Biochemist: A phenylalanine on a loop marks this site on the phosphohistidine phosphatase SixA from Gammaproteobacteria, the target of a 63-residue minibinder.

Target sequence: MRLWILRHGQAAARAASDAERPLTTAGEAEVRAMSALLGGQPLDGILASPYLRAQQTAALMRSALNFTQDVGTAPWLTPDDEPGDVLRFLSERTEKNLLLVSHQPLVSQLISLLVEGNRTAHYPMPTAALACIDLDFVAAGLGNLAALSVPADLSR

Starting binder: SEEEILRELVEEVKDPEVEILFNAYVRAKREKEESGGAGSEKLERVIDKLVEHLMQAIAEQLQ

Co-folded model of the target and the binder:
């Protein structure tokens, strides 16, 4: 499996609820810029948290990549979910190339779990950060971090 | 056998992340057997890594 982990773009500070906070214009621009890193890469699925900002991020990625399948909603990708549960759901997946759109602190904890087998490593995941992890088998500590890219890297 | 010992420890620990590691270990061994040894060097390295992580994860749960 090649697993792409994307944190949602910058979101508005306020909304009717936290789950309804939309992307800002800057957040949309971040996500569009980062989509280029997946350009020409194989992709078999996009799964996103039910939160509006994650759904909007996934929709922008889908559009930019001309991905024809619907974005799947994964209720186990919210900010407060456990990386161990994400690992369990991923271990049941069959996609060879999968994009997850989720939130901090979950995304950094998930990278730590997959790559190092623990939850203690610090992986910086600013908004729209994109990690690429290669896994021959989906299990804790079996991941190889192939790339970790952030929007700031693209302004160089 | 190594697999039988690890299975008993995994059943005692009852931890989902340990179970995922053990299931990956069993699957990797089956793939090695089914390959008839072709490409087995990579699978052997993966199996060794799985045993290492599995033993570490089991040790962390025993207390």
């Amino acid at each position: 499996m090649r697993l792409w982990i994307l944190r949602h773009g910058q979101a508005a500070a306020r909304a009717a609820s936290d789950a309804e906070r939309p992307l800002t214009t800057a957040g949309e621009a971040e996500v569009r810029a980062m989509s280029a890193l997946l350009g020409g890469q194989p992709l078999d699925g996009i799964l996103a948290s039910p939160y509006l900002r994650a759904q909007q991020t996934a929709a922008l990625m889908r559009s930019a990549l001309n991905f024809t399948q619907d974005v799947g909603t994964a209720p186990w990708l919210t900010p407060d979910d456990e990386p161990g549960d994400v690992l369990r759901f991923l271990s049941e997946r069959t996609e060879k190339n999968l994009l997850l759109v989720s939130h901090q602190p979950l995304v950094s904890q998930l990278i730590s779990l997959l790559v190092e087998g623990n939850r203690t490593a610090h992986y910086p995941m600013p908004t729209a950060a994109l990690a690429c992890i290669d896994l021959d088998f989906v299990a804790a500590g079996l991941g190889n971090l192939a790339a970790l890219s952030v929007p700031a890297d693209l302004s160089r | 056998s190594e697999e039988e010992i690890l299975r008993e420890l995994v059943e005692e620990v009852k931890d989902p992340e340990v179970e995922i590691l053990f299931n990956a270990y069993v699957r990797a061994k089956r793939e090695k057997e089914e390959s008839g040894g072709a490409g087995s060097e990579k699978l052997e390295r993966v199996i060794d890594k799985l045993v290492e992580h599995l033993m570490q994860a089991i040790a962390e749960q025993l207390q």

How do the two meet?

Structural biologist: Every structure and outcome here is computed, with nothing measured at the bench. That phenylalanine, the target's F137, lies between the binder's second and third helices. The second also reaches target L87, R88 and A139, while the third covers target L142. Salt bridges join binder E17 to target R119 and binder K42 to target D136.

Biochemist: Does the substitution L21N weaken the binder?

Structural biologist: No, predicted binding is stronger. Leucine at this second-helix position rests against target A139. Asparagine keeps that contact, reaches A140 and hydrogen bonds to its backbone. Giving the loop a polar partner plausibly outweighs the packing that binder I20 and A24 lose. This variant becomes the running best.

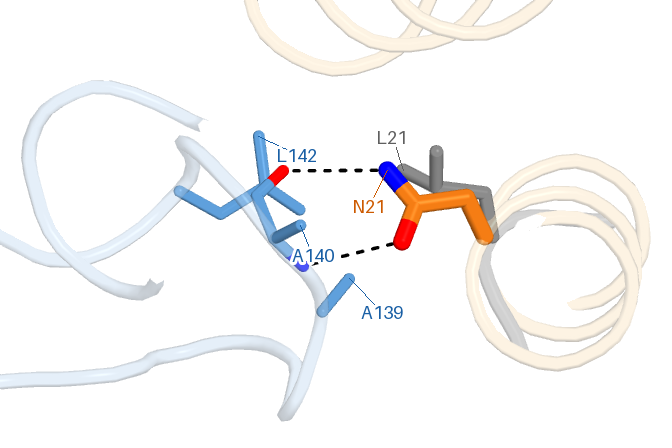
L21N beside target A139, A140 and L142, with the old side chain gray, the new one orange and target residues blue. In every panel, a dashed line is a polar contact in that particular model; the text goes by what most predictions agree on, which may be fewer bonds.

Biochemist: Which direction does binding move with N21E?

Structural biologist: Sharply downward in the prediction, and the binder can no longer be placed reliably. Glutamate cannot donate a hydrogen bond as asparagine can, and its charge may be unwelcome beside target A139 and A140. N21 stays.

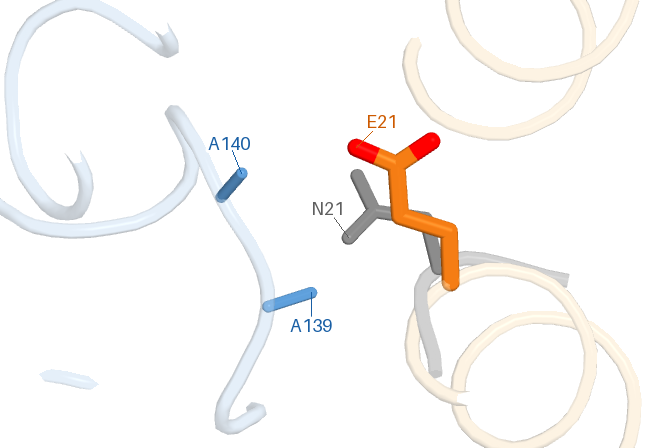
N21E with target A139 and A140.

Biochemist: How do N21V and R27L together affect recognition of the target?

Structural biologist: Predicted recognition suffers badly, with no trustworthy bound arrangement. Valine's side chain cannot hydrogen bond to target A140, and leucine replaces a second-helix arginine that lies against target F137. Either could be responsible, and neither is kept.

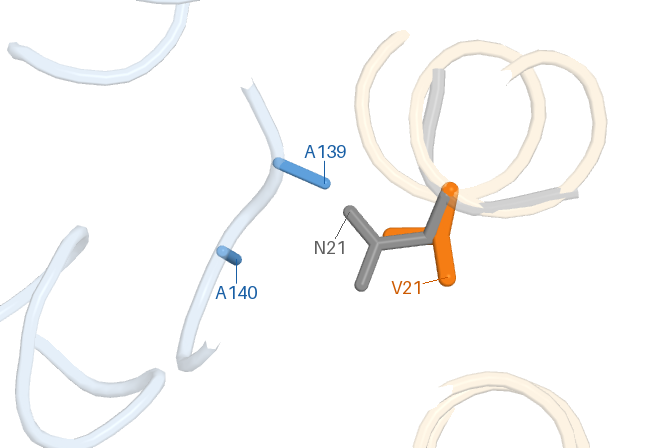
N21V with target A139 and A140.

Biochemist: Could I20V boost binding?

Structural biologist: Yes, it is predicted to. Isoleucine on the second helix contacts L87 and R88 of a target helix, and valine adds S91. Binder P16 now meets target R88, and binder E17 trades target G84 for L87 and A140. Trimming a methyl group may let the helices settle closer. V20 joins N21 in the running best.

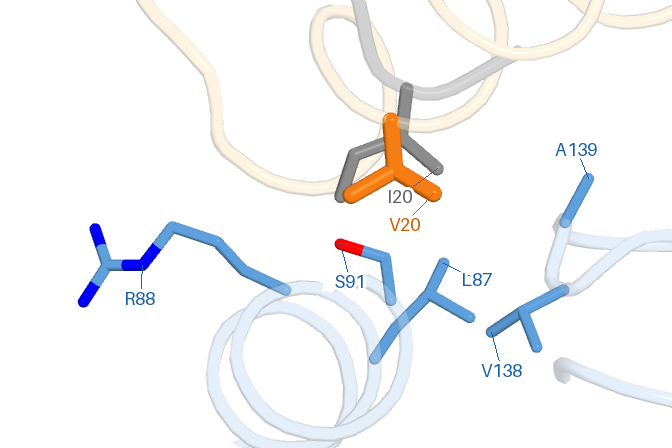
I20V among target L87, R88, S91, V138 and A139.

Biochemist: Does V46I improve affinity?

Structural biologist: Yes, computed affinity rises. Valine on the third helix touches target F137, and the longer isoleucine reaches D136 too, although binder H53 stops leaning on target G141. The extra methyl group probably fills spare room beside the loop. I46 is carried forward.

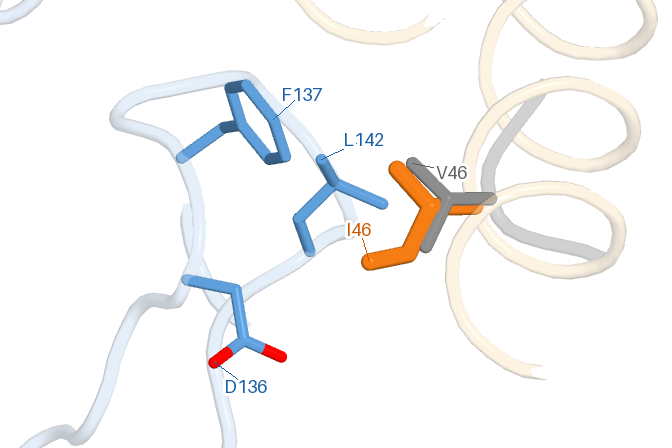
V46I beside target D136, F137 and L142.

Biochemist: Does A28R sacrifice binding strength?

Structural biologist: Yes, modelled strength falls. Like alanine, arginine meets target F137 from the second helix, but binder R27, E31 and L43 all lose that ring. The long side chain seems to crowd out its neighbours, so A28 stays.

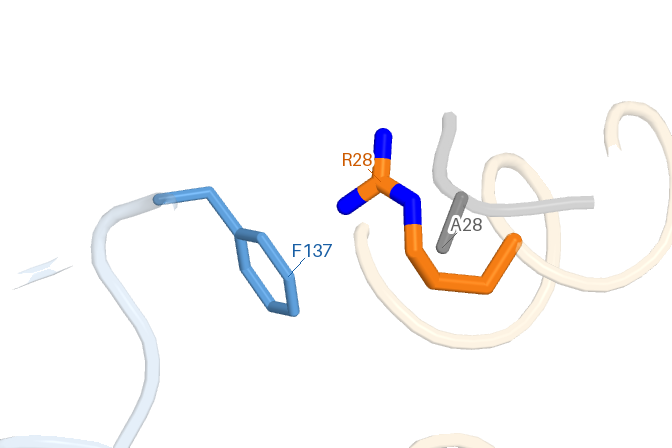
A28R with target F137.

Biochemist: Does L43F make a weaker binder?

Structural biologist: Yes, it is predicted to be weaker. Both side chains contact target F137 from the third helix, and binder H53 regains target G141, so the contacts don't explain the drop. A rigid ring may simply fit less comfortably. L43 remains.

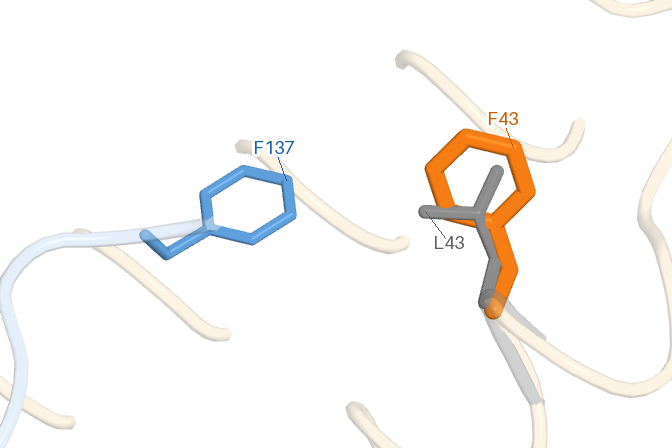
L43F with target F137.

Biochemist: Which way does binding go with E17S?

Structural biologist: The prediction stays about flat. Glutamate on the second helix touches target L87, L113 and A140 and pairs with R119, whereas serine keeps only L113. Binder H53 again picks up target G141. The salt bridge apparently adds little, perhaps because water competes for its charges. The running best keeps E17.

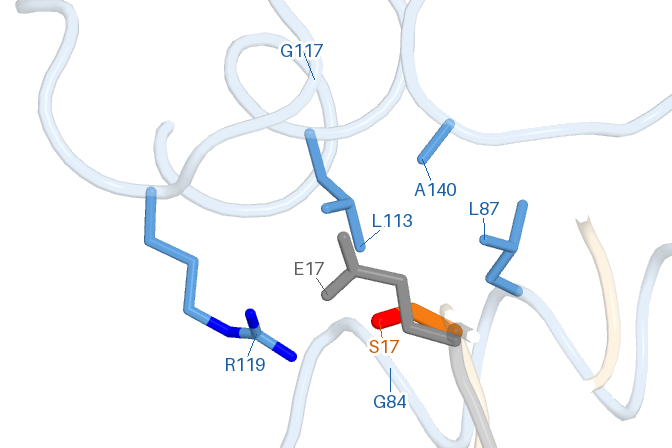
E17S with nearby target residues, including L87, L113, R119 and A140.

Biochemist: What do H53W and E60A together do to recognition?

Structural biologist: Modelled recognition improves. Both sit on the third helix. In the running best, H53 touches target G117 and A140 and hydrogen bonds to the G117 backbone. Tryptophan retains that bond and the A140 contact. Binder I46 gains target L142, and binder E17 swaps target A140 for G84. Position 60 has no lasting contact either way, which makes the larger ring the likelier cause, but no variant separates the two. Both are carried forward.

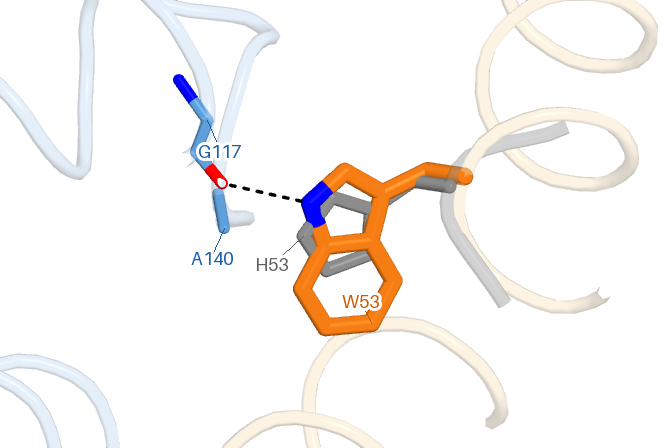
H53W beside target G117 and A140.

Biochemist: Could A28W strengthen binding?

Structural biologist: No, it is expected to reduce binding greatly. Tryptophan still meets target F137, but binder L43 loses that ring, binder I46 loses target D136, and binder E17 loses target L87. As with arginine, bulk here appears to disturb the surrounding fit. Alanine stays.

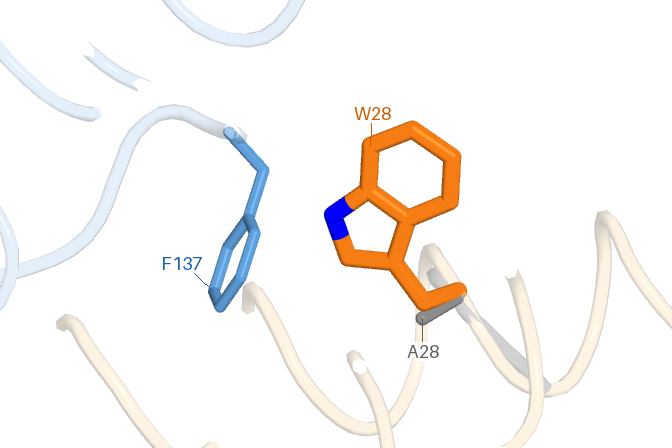
A28W with target F137, the old binder laid onto the new pose.

Biochemist: Is affinity any better with N21W?

Structural biologist: No, predicted affinity drops steeply. Tryptophan still hydrogen bonds to the target's A140 backbone but gives up A139. New contacts appear at binder V20, R27 and W53, yet binder E17 loses target L87, binder K49 loses target L142, and W53 loses its bond to target G117. So the A140 bond alone seems insufficient, and the side chain probably must be compact too. N21 is retained.

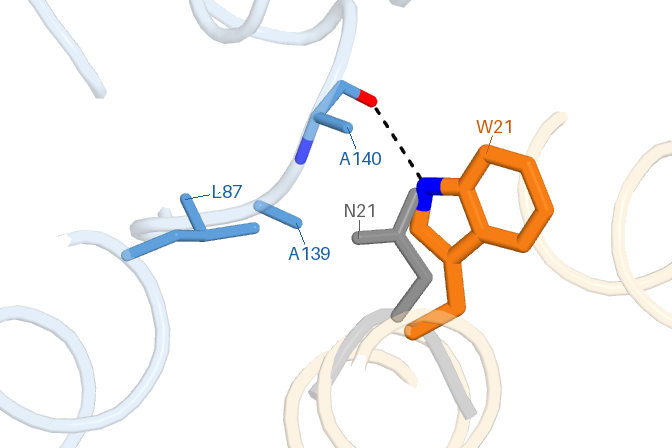
N21W among target L87, A139 and A140.

Biochemist: Does V10A cost any strength?

Structural biologist: No, computed strength is essentially preserved. This position is on the first helix, where neither side chain has a settled contact with the target. The running best is unchanged.

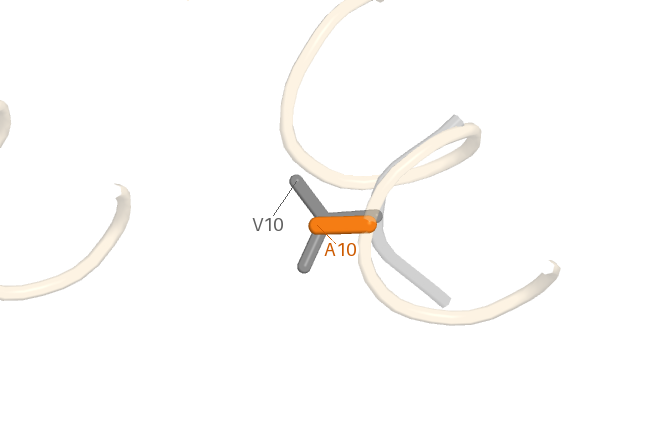
V10A, with no target residue close enough to draw.

Biochemist: Is the binder weaker with E52A?

Structural biologist: Not weaker, just about equivalent in the prediction. Although it neighbours W53 on the third helix, neither glutamate nor alanine engages the target consistently, so the charge seems dispensable. E52 stays.

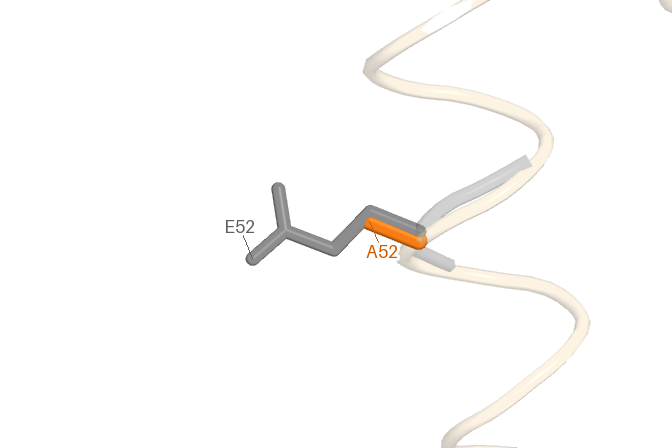
E52A, with no target residue close enough to draw.

Biochemist: Where does Q61F move binding?

Structural biologist: Nowhere much, as modelled. Near the end of the third helix, neither glutamine nor phenylalanine finds a regular partner on the target, so the ring presumably has nothing to bury against. It is not kept.

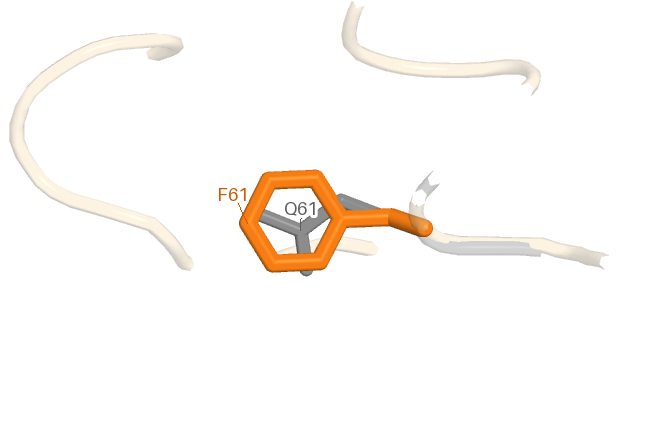
Q61F, with no target residue close enough to draw.

Biochemist: How does recognition respond to V20L with W53L?

Structural biologist: It is predicted to suffer severely. Leucine at 20 holds target L87 but loses R88 and S91. Leucine at 53 gives up target A140 and the bond to G117, touching G141 instead. Binder E17 and I46 also lose target L87 and L142, respectively. Both positions look less well fitted, so the blame cannot be assigned. V20 and W53 stay.

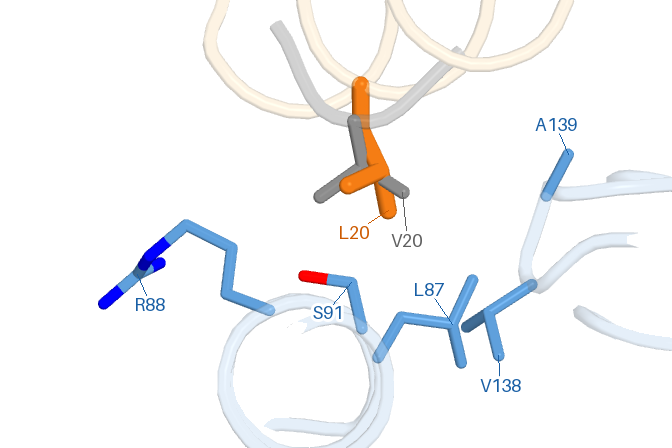
V20L among target L87, R88, S91, V138 and A139.

Biochemist: Could V51T give binding a lift?

Structural biologist: No, expected binding stays about level. Threonine is a polar near-match for valine's shape, and neither maintains contact with the target from this third-helix position. V51 remains.

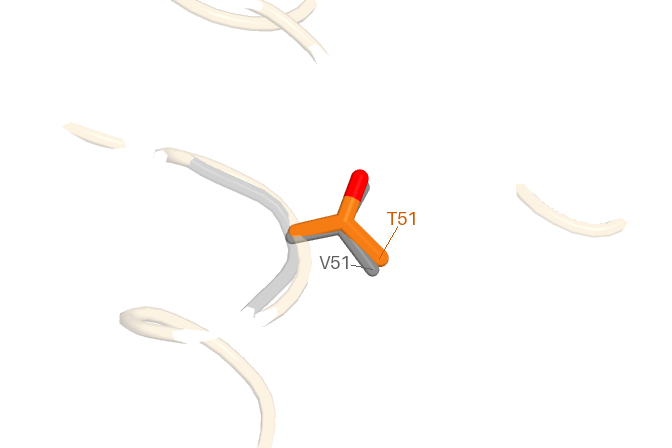
V51T, with no target residue close enough to draw.

Biochemist: Do V10A and V13T together improve affinity?

Structural biologist: No, predicted affinity is roughly steady. Both first-helix positions lack persistent target contacts before and after, which probably explains the indifference. Neither substitution is adopted.

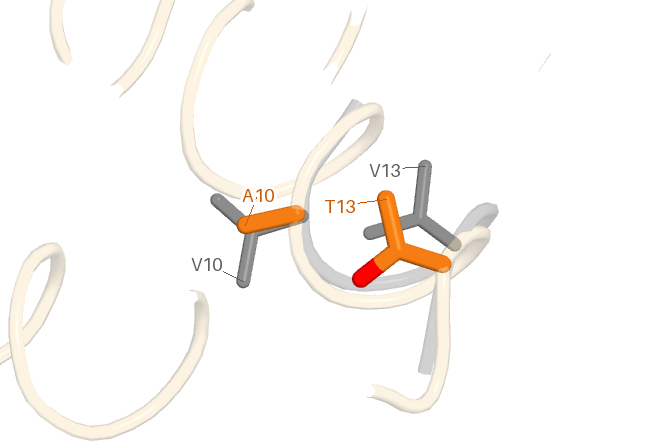
V10A and V13T, with no target residue close enough to draw.

Biochemist: Which design is best overall?

Structural biologist: The one carrying I20V, L21N, V46I, H53W and E60A. Its predicted binding is far better than the starting binder's, and its interface is modelled with confidence.

Final binder: SEEEILRELVEEVKDPEVEVNFNAYVRAKREKEESGGAGSEKLERIIDKLVEWLMQAIAAQLQ

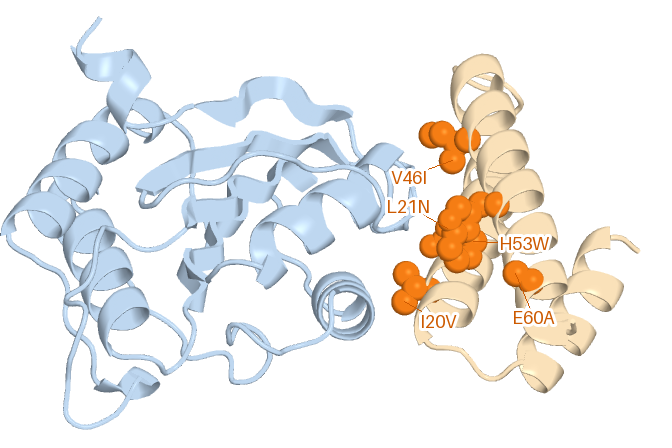
The whole final complex, with the target pale blue, the binder pale orange and side chains that differ from the start as orange spheres.

Biochemist: So what does this target want from a binder?

Structural biologist: The predictions favor a close, uncrowded fit around target F137, supplied by binder R27, A28, E31, L43 and I46. That means a small alanine at 28, leucine over phenylalanine at 43 and isoleucine over valine at 46. Alongside, binder I46, K49 and L50 cover target L142, and binder K42 pairs with target D136, though positions 42, 49 and 50 are never varied.

They also favor a compact, neutral asparagine at 21 to bond with the target's A140 backbone, and valine at 20 against target L87, R88 and S91. Tryptophan at 53, bonding to the target's G117 backbone, is favored in company with E60A. The salt bridge from binder E17 looks optional, and the substitutions at 10, 13, 51, 52 and 61 make little difference. Above all, the predictions argue against bulk at 28 and against a negative charge or a large ring at 21.